The target was a bacterial tyrosine specific protein phosphatases domain-containing protein.

Target sequence: MLSRLGWLLLALGLTSLMAPSRLLAQENKIMEPGTTYHGIRDYREVMPGVLYRGGANNGRGPLRKEQLEALCEAGFGTAVYLYRTGFAGPSTVQCSKGSLRYTTEGWEGKGRAAVDQQIYDIIQTKDKPIFIHCWNGIHATGAVAATALMQFCNISPQEAVAYWKVGIAPRVQYPSVIRSIESFQRNPELQLTPEQQKQFCPQFQPAMQSRR

Starting binder: MSKREEILKIFDEEFKKLKEKQKKALEKIKKSDDPEKLIKEFIKEVKKIYKKTMKRLKKISNEEELLEEIKMLFLDLFEDFIYDALEILKEKEK

Predicted complex (target, then binder):
Amino acid sequence: MLSRLGWLLLALGLTSLMAPSRLLAQENKIMEPGTTYHGIRDYREVMPGVLYRGGANNGRGPLRKEQLEALCEAGFGTAVYLYRTGFAGPSTVQCSKGSLRYTTEGWEGKGRAAVDQQIYDIIQTKDKPIFIHCWNGIHATGAVAATALMQFCNISPQEAVAYWKVGIAPRVQYPSVIRSIESFQRNPELQLTPEQQKQFCPQFQPAMQSRR
Amino acid sequence: MSKREEILKIFDEEFKKLKEKQKKALEKIKKSDDPEKLIKEFIKEVKKIYKKTMKRLKKISNEEELLEEIKMLFLDLFEDFIYDALEILKEKEK
Repeated sequence: MLSRLGWLLLALGLTSLMAPSRLLAQENKIMEPGTTYHGIRDYREVMPGVLYRGGANNGRGPLRKEQLEALCEAGFGTAVYLYRTGFAGPSTVQCSKGSLRYTTEGWEGKGRAAVDQQIYDIIQTKDKPIFIHCWNGIHATGAVAATALMQFCNISPQEAVAYWKVGIAPRVQYPSVIRSIESFQRNPELQLTPEQQKQFCPQFQPAMQSRR
Repeated sequence: MSKREEILKIFDEEFKKLKEKQKKALEKIKKSDDPEKLIKEFIKEVKKIYKKTMKRLKKISNEEELLEEIKMLFLDLFEDFIYDALEILKEKEK
């Protein structure tokens, strides 16, 4: 049944969604709903122990010092802002667990590649996890998370697009983001071992609520 | 002020204006006997504001990365409106 939401998305020219029911149901098992964490919107796990994602300040701006301190106390070593809007430059906060470095990267191209490199390095050196974020934690952050899952966890382009679309409300079909995900090419130098994939890739994990 | 800072200032002003228009539109939608019509009309208005704003920003500088970032931020704001509008429609259909 075409919902009133579907009609509204069409009025904006956000069209061409083609998502079989079974594909969506299968891919939804990779992702759980986000929560609010110290004002960080849509906070959620992507790759257990390694990659986490969210938004910021109810859909606005870089993280505040208090939020960076909370991430540091949670055990994160790195937070990456995926936009440049409002960013005052790299910084470091201290906490009882050590320190957290706050930086920025773009969400496409070289920035996306730099995030993937950081994820790889964290896994190889058993370093502290990385948190990535934009304003809402949905579009840019979801795209980087989706392509990280393609890079490290061998999900298909179709699964990555479906992952990007899962969230609080039905997501469109913003064609440029979809094309960015579908055109992503894995870097063969950043391959995980099968053992690392079993440890860090969500498709091999128990239900999300049982993980910490 | 740099061209990048000028773009961000204009974006912030237009984003705040649109956010306030969104709030006022939701109040009208709550009171309407035909909320879908008002939602449709407001979406058309958002599209016009978006296009006008992006044209204005592009004239200041061809900062492709920054402009694409701003497009994503408008998409985020639009999603918040849709989410709230859907909640209103659900309440009216019970």

All structures and outcomes here were computed, and no experiment has checked them.

## Candidate 1: R4K, E65L

With R4K and E65L, the binder was predicted to hold the target less firmly. R4, on binder helix 1, had only grazed target R84, while E65, on helix 3, had formed a salt bridge with it. Leucine cannot pair with a charge, which may have mattered, but the variant could not be placed reliably. The starting binder remained the parent sequence.

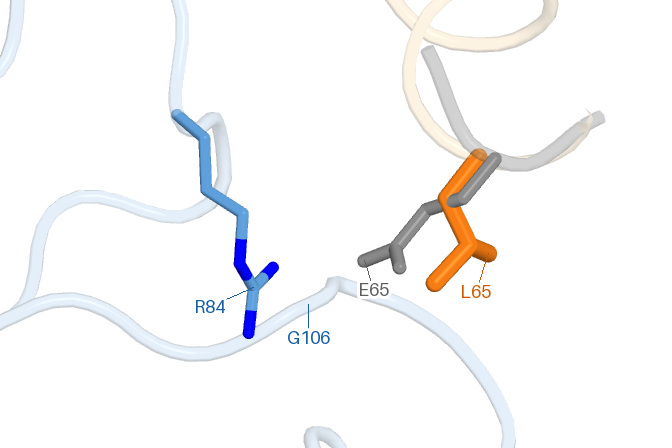
E65L near target R84 and G106, overlaid on the earlier pose, with the old side chain gray, the new one orange and target residues blue. Each close-up shows one of several predicted models, with close polar atoms joined by dashes; only those that persist from model to model count as bonds in the text.

## Candidate 2: R4E, F11L, E79D

R4E, F11L and E79D on the target: a probable wash by prediction, so none was kept. Position 4 still grazed target R84. On helix 1, the smaller L11 gave up packing against target W135 and merely brushed T85. On helix 3, D79 retained target H139 but lost R171. A new salt bridge from binder E63 to target R84 may have offset these losses.

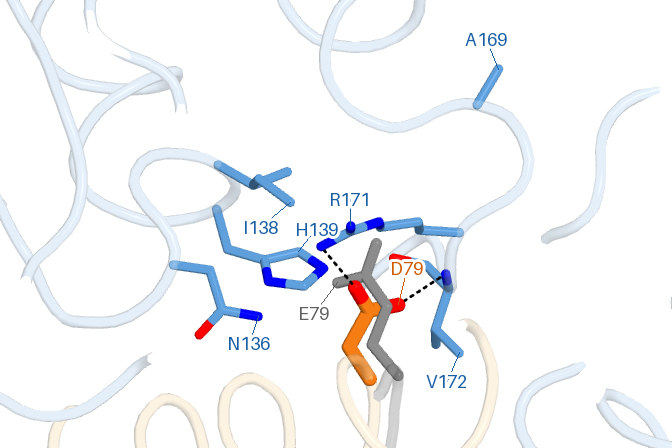
E79D among target N136, H139, R171 and V172.

## Candidate 3: E36D, K40F, E68N, E79Y

After E36D, K40F, E68N and E79Y, the modelled binder held on more loosely than the parent sequence. On helix 2, E36 had paired with target R4 and K40 had rested against target W7. E68N removed an acid near target E108, while E79Y put a bulky ring where glutamate had met target H139 and R171. No dependable pose emerged to separate these effects, and the swaps were dropped.

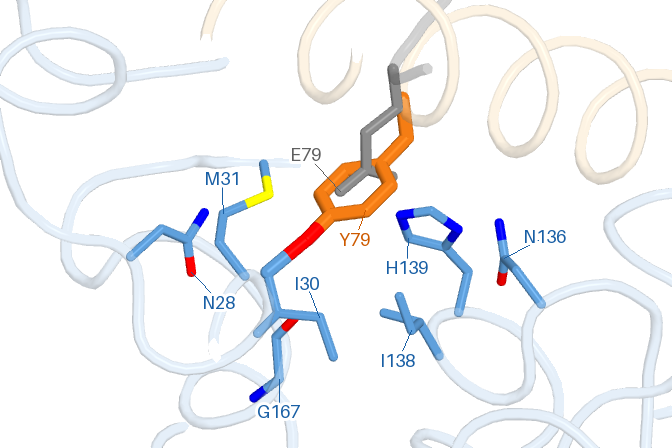
E79Y with target I30, N136, I138 and H139.

## Candidate 4: E69I, K71N, L73Y

The E69I, K71N, L73Y variant lost a great deal of predicted affinity and was discarded. All three sites lay on helix 3, where K71 had no stable partner. E69 had hydrogen-bonded to target T85 and the R84 and T85 backbone, which an isoleucine side chain cannot do. L73 had nestled against target Y83 and W135, where tyrosine might be too large. With the new pose uncertain, both explanations remained guesses.

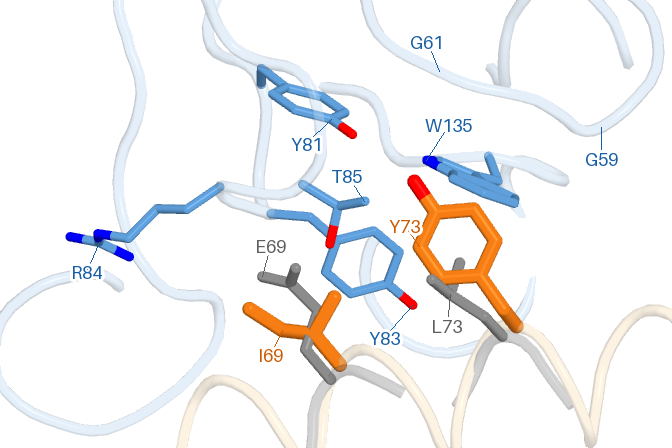
E69I and L73Y overlaid on the earlier pose, near target Y83, R84, T85 and W135.

## Candidate 5: E68K, L73A

With E68K and L73A, the computed grip on the target weakened, and the parent sequence stayed. Lysine should in principle suit target E108 better than glutamate did, but alanine removed most of the side chain that had met target Y83 and W135. That lost packing may have dominated, although there was no trustworthy pose to confirm it.

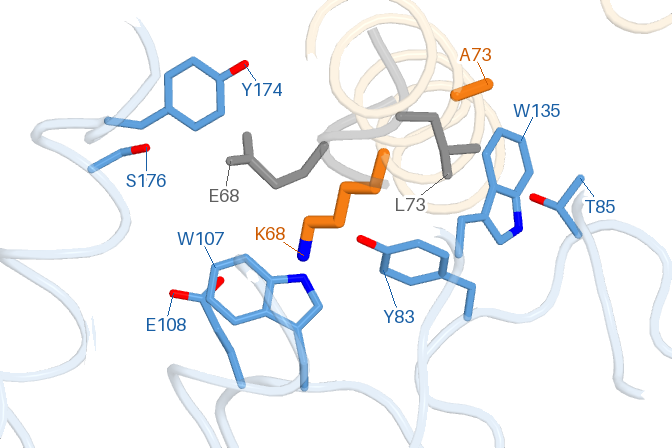
L73A and E68K with target Y83, W107, E108 and W135.

## Candidate 6: E69D, L73Q, Y83F

E69D, L73Q and Y83F on the target: a probable improvement in the model, giving a new parent sequence. The shorter D69 still lay against target Y83 and bonded to the R84 backbone, but let go of T85. Q73 took up a hydrogen bond to T85 while preserving the packing on target Y83 and W135. Glutamine plausibly suited this spot by combining moderate bulk with a polar tip.

The binder's own position 83, further along helix 3, lost its contacts with target I168 and A169. Binder E68 gained a backbone hydrogen bond with target W107, while binder D80 lost its salt bridge to target R41.

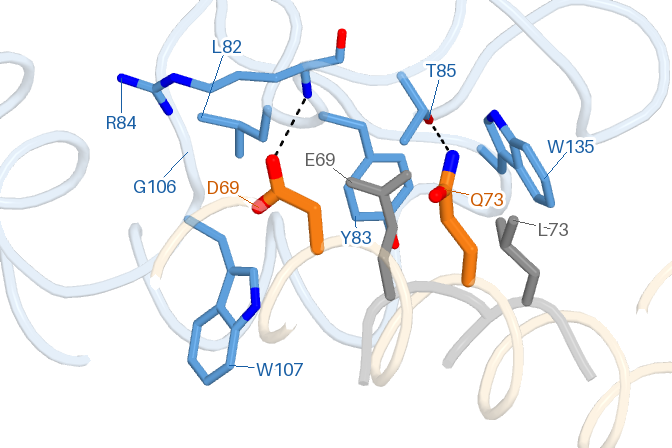
E69D and L73Q beside target Y83, R84, T85 and W135.

## Candidate 7: E36Y, E79L

After E36Y and E79L, the binder was expected to hold on far more loosely than the parent sequence, which was retained. Position 36 lost only a faint contact with target R4. L79 still leaned on target H139 but could not make glutamate's hydrogen bond to Y174. These modest changes did not fully explain so large a drop.

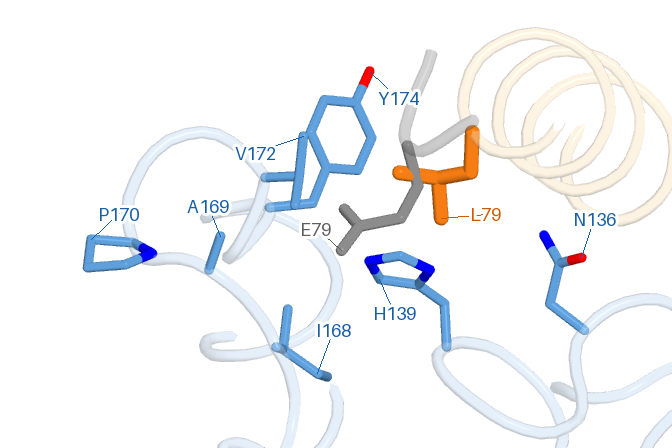
E79L near target H139, V172 and Y174.

## Candidate 8: F11E, F15M

The F11E, F15M variant gained predicted affinity and became the parent sequence. On helix 1, E11 packed against target T85 as phenylalanine had, and M15 kept target W135 while releasing R60. Binder L77 now reached W135, and binder D76 bonded to its backbone. Binder K19 escaped a like-charge encounter with target R60 and bonded to the N58 backbone. Removing the rigid rings may have let these neighbours settle better.

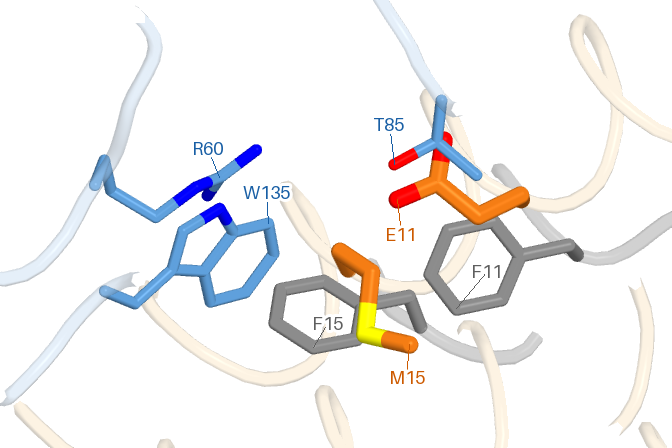
F15M and F11E with target R60, T85 and W135.

## Candidate 9: L8I, M15F, E79P, L86E

With L8I, M15F, E79P and L86E, the modelled binder held the target about as firmly, so nothing carried forward. On helix 1, I8 still met target T85 and F15 still met W135. P79 lost the hydrogen bonds to target A169 and Y174, packing instead against I138, H139 and V172. On helix 3, E86 replaced a glancing contact with a salt bridge to target R171, but binder K19 again sat close to target R60. Gains and losses seemingly cancelled, even with a helix-straining proline.

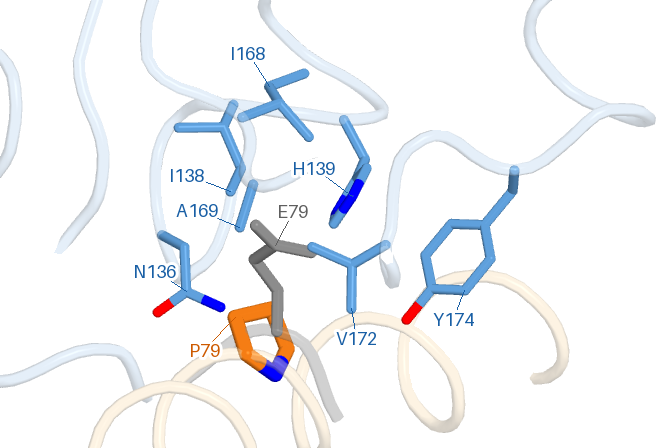
E79P among target I138, H139, V172 and Y174.

## Candidate 10: D12N, I49T

D12N and I49T on the target: a probable impairment by prediction, and the pair was set aside. On helix 1, position 12 lost a marginal contact with target R60. Position 49, on helix 2, had no steady partner before or after. The contacts offered little explanation.

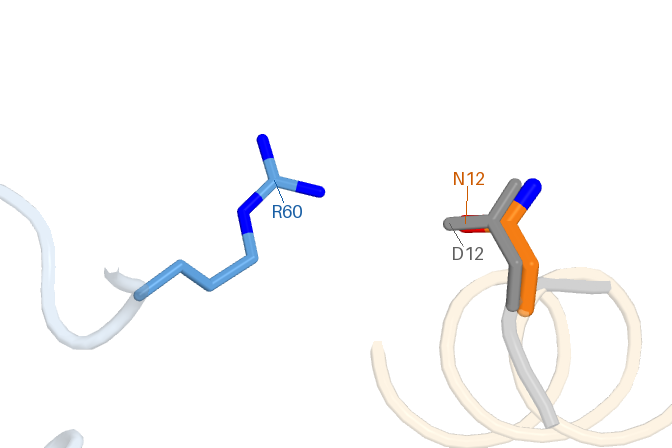
D12N near target R60.

## Candidate 11: K19M, L75I, F78Y

After K19M, L75I and F78Y, the binder was predicted to hold on more tightly than the parent sequence, and replaced it. M19, on helix 1, gave up the bond to target N58 but packed against both R60 and W135. An uncharged chain plausibly made a better neighbour for arginine than lysine had. On helix 3, I75 kept target H139 and Y174, while Y78 drew back to the edge of Y174. The pose also shifted and rearranged the hydrogen bonds of binder D76, so no single swap could take the credit.

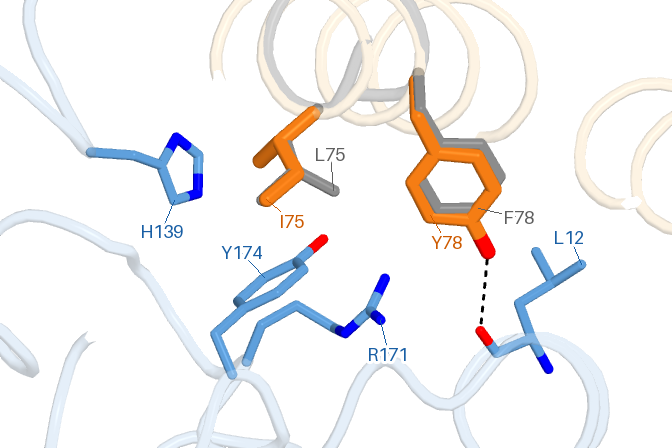
L75I and F78Y near target H139 and Y174, with the old binder overlaid on the new pose.

## Candidate 12: M72E, D76E, Y78E

The M72E, D76E, Y78E variant suffered a large loss of computed affinity and was dropped. In the middle of helix 3, M72 had filled a pocket lined by target Y83, W107, H139, A140 and V177, probably a costly place for a charge. D76 had hydrogen-bonded to target Y83, N136 and the W135 backbone, a network that a longer acid might overshoot. Y78 had only skimmed target Y174. No convincing pose was available to test these readings.

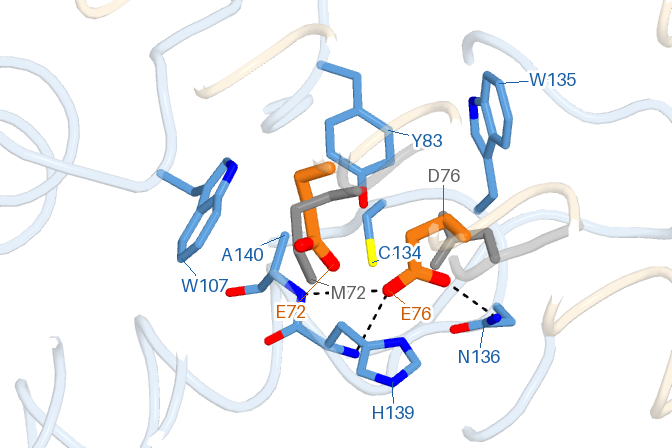
D76E and M72E with target Y83, W107, W135, N136 and H139.

## Candidate 13: D12N, Q22E, E63D, L77I

With D12N, Q22E, E63D and L77I, the binder held the target more firmly in the model and became the parent sequence. On helix 1, E22 formed a salt bridge with target R60 where glutamine had made no lasting contact. On helix 3, I77 kept target W135 and added R60, although binder M19 lost W135. N12 stayed clear of the target, and D63, in a loop, just reached target R84. Better engagement of R60, through both charge and packing, was the likeliest explanation.

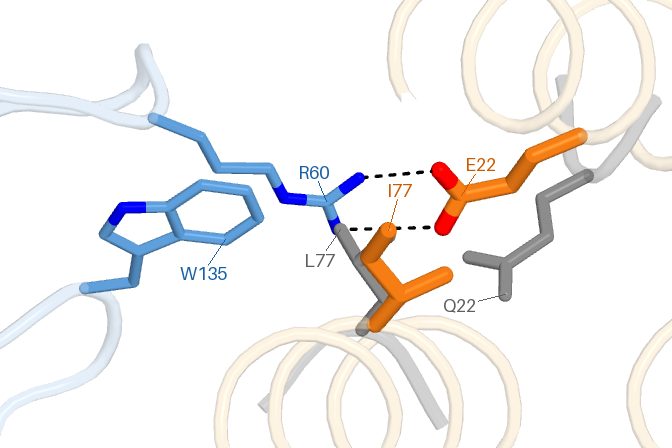
L77I and Q22E beside target R60 and W135.

## Candidate 14: E22W, I75V, E79T

E22W, I75V and E79T on the target: a probable impairment, predicted to be large, so none was kept. W22 reduced the salt bridge with target R60 to a passing touch. V75 still packed against target Y174 and added H139, while T79 kept the Y174 hydrogen bond but lost R171. As the pose shifted, binder D80 also parted from R60, so lost charge pairing there may have contributed.

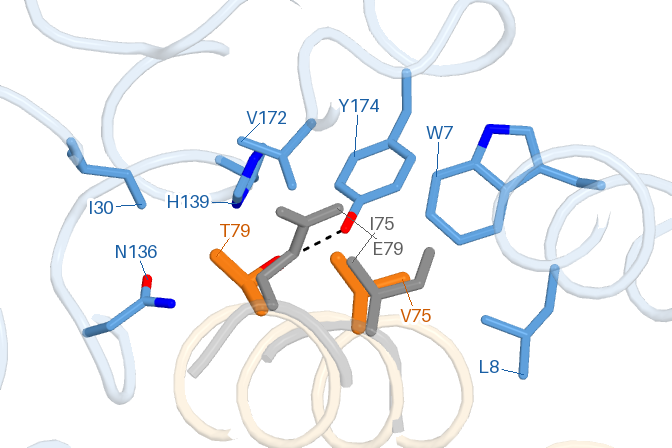
E79T and I75V near target H139, V172 and Y174, with the old binder overlaid on the new pose.

## Candidate 15: R4L, E22L, L66V

After R4L, E22L and L66V, the expected hold was far looser than that of the parent sequence, which stood. L4 removed a positive charge near target R84, but the shorter V66, on helix 3, loosened the packing against that arginine. L22 lost target R60 altogether, and binder D80 again lost its bridge to it. The repeat suggested that these acids worked together, though neither was tested alone.

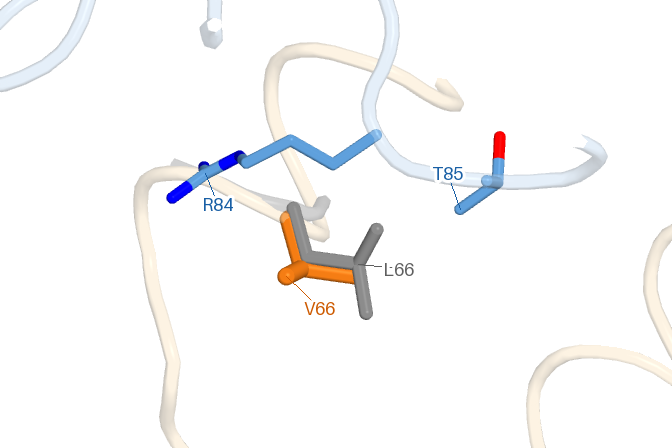
L66V near target R84 and T85.

## Candidate 16: E11D, D69S, D80S, F83Y

The E11D, D69S, D80S, F83Y variant lost much of its predicted affinity and was not kept. D11 scarcely reached target T85. S69 lost the salt bridge to target R84 and the bonds to the R84 and W107 backbone. S80 traded salt bridges with target R41 and R60 for hydrogen bonds to G59 and N136. Binder Y83 left target P170 and R171, and the pose shifted. Stripping acids from an arginine-rich surface probably contributed to the drop.

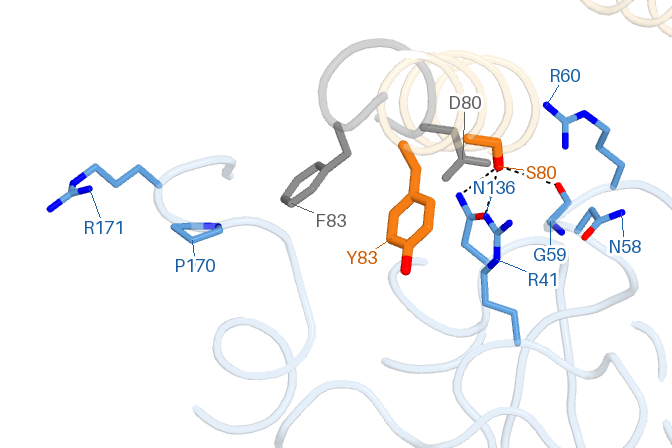
D80S and F83Y with target R41, G59, R60, N136 and R171.

## What the predictions favored

The best design was candidate 13, which accumulated the swaps from candidates 6, 8, 11 and 13. It had a confidently modelled interface and was predicted to bind far better than the starting binder.

Final binder: MSKREEILKIENEEMKKLMEKEKKALEKIKKSDDPEKLIKEFIKEVKKIYKKTMKRLKKISNDEELLEDIKMQFIDIYEDFIFDALEILKEKEK

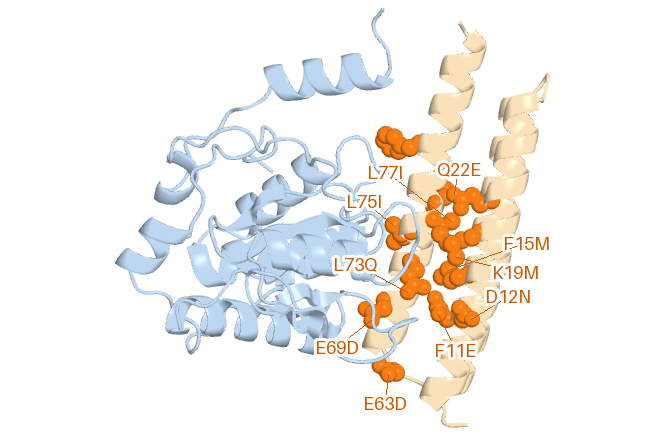
The final complex, with the target pale blue, the binder pale orange and side chains that differ from the start as orange spheres.

Because swaps always came in groups, the preferences at single positions were inferences. Binder helix 3 carried most of the interface. The predictions favored a hydrophobic M72 in the pocket by target Y83 and W107, a medium-sized polar Q73 against T85 and W135, and a short acid, D76, bonding to Y83, W135 and N136. Binder I75 and E79 covered target Y174, although position 79 tolerated aspartate and proline in some backgrounds.

Around that core, the models favored acids facing the target's arginines: binder E65 and D69 for R84, E22 for R60, and D80 for R41 and R60. Uncharged, nonaromatic side chains at binder positions 15, 19 and 77 suited target W135 and R60. The changes to avoid, going by the predictions, were removing those arginine-facing acids, putting a charge at position 72, and making position 73 either tiny or bulky and aromatic.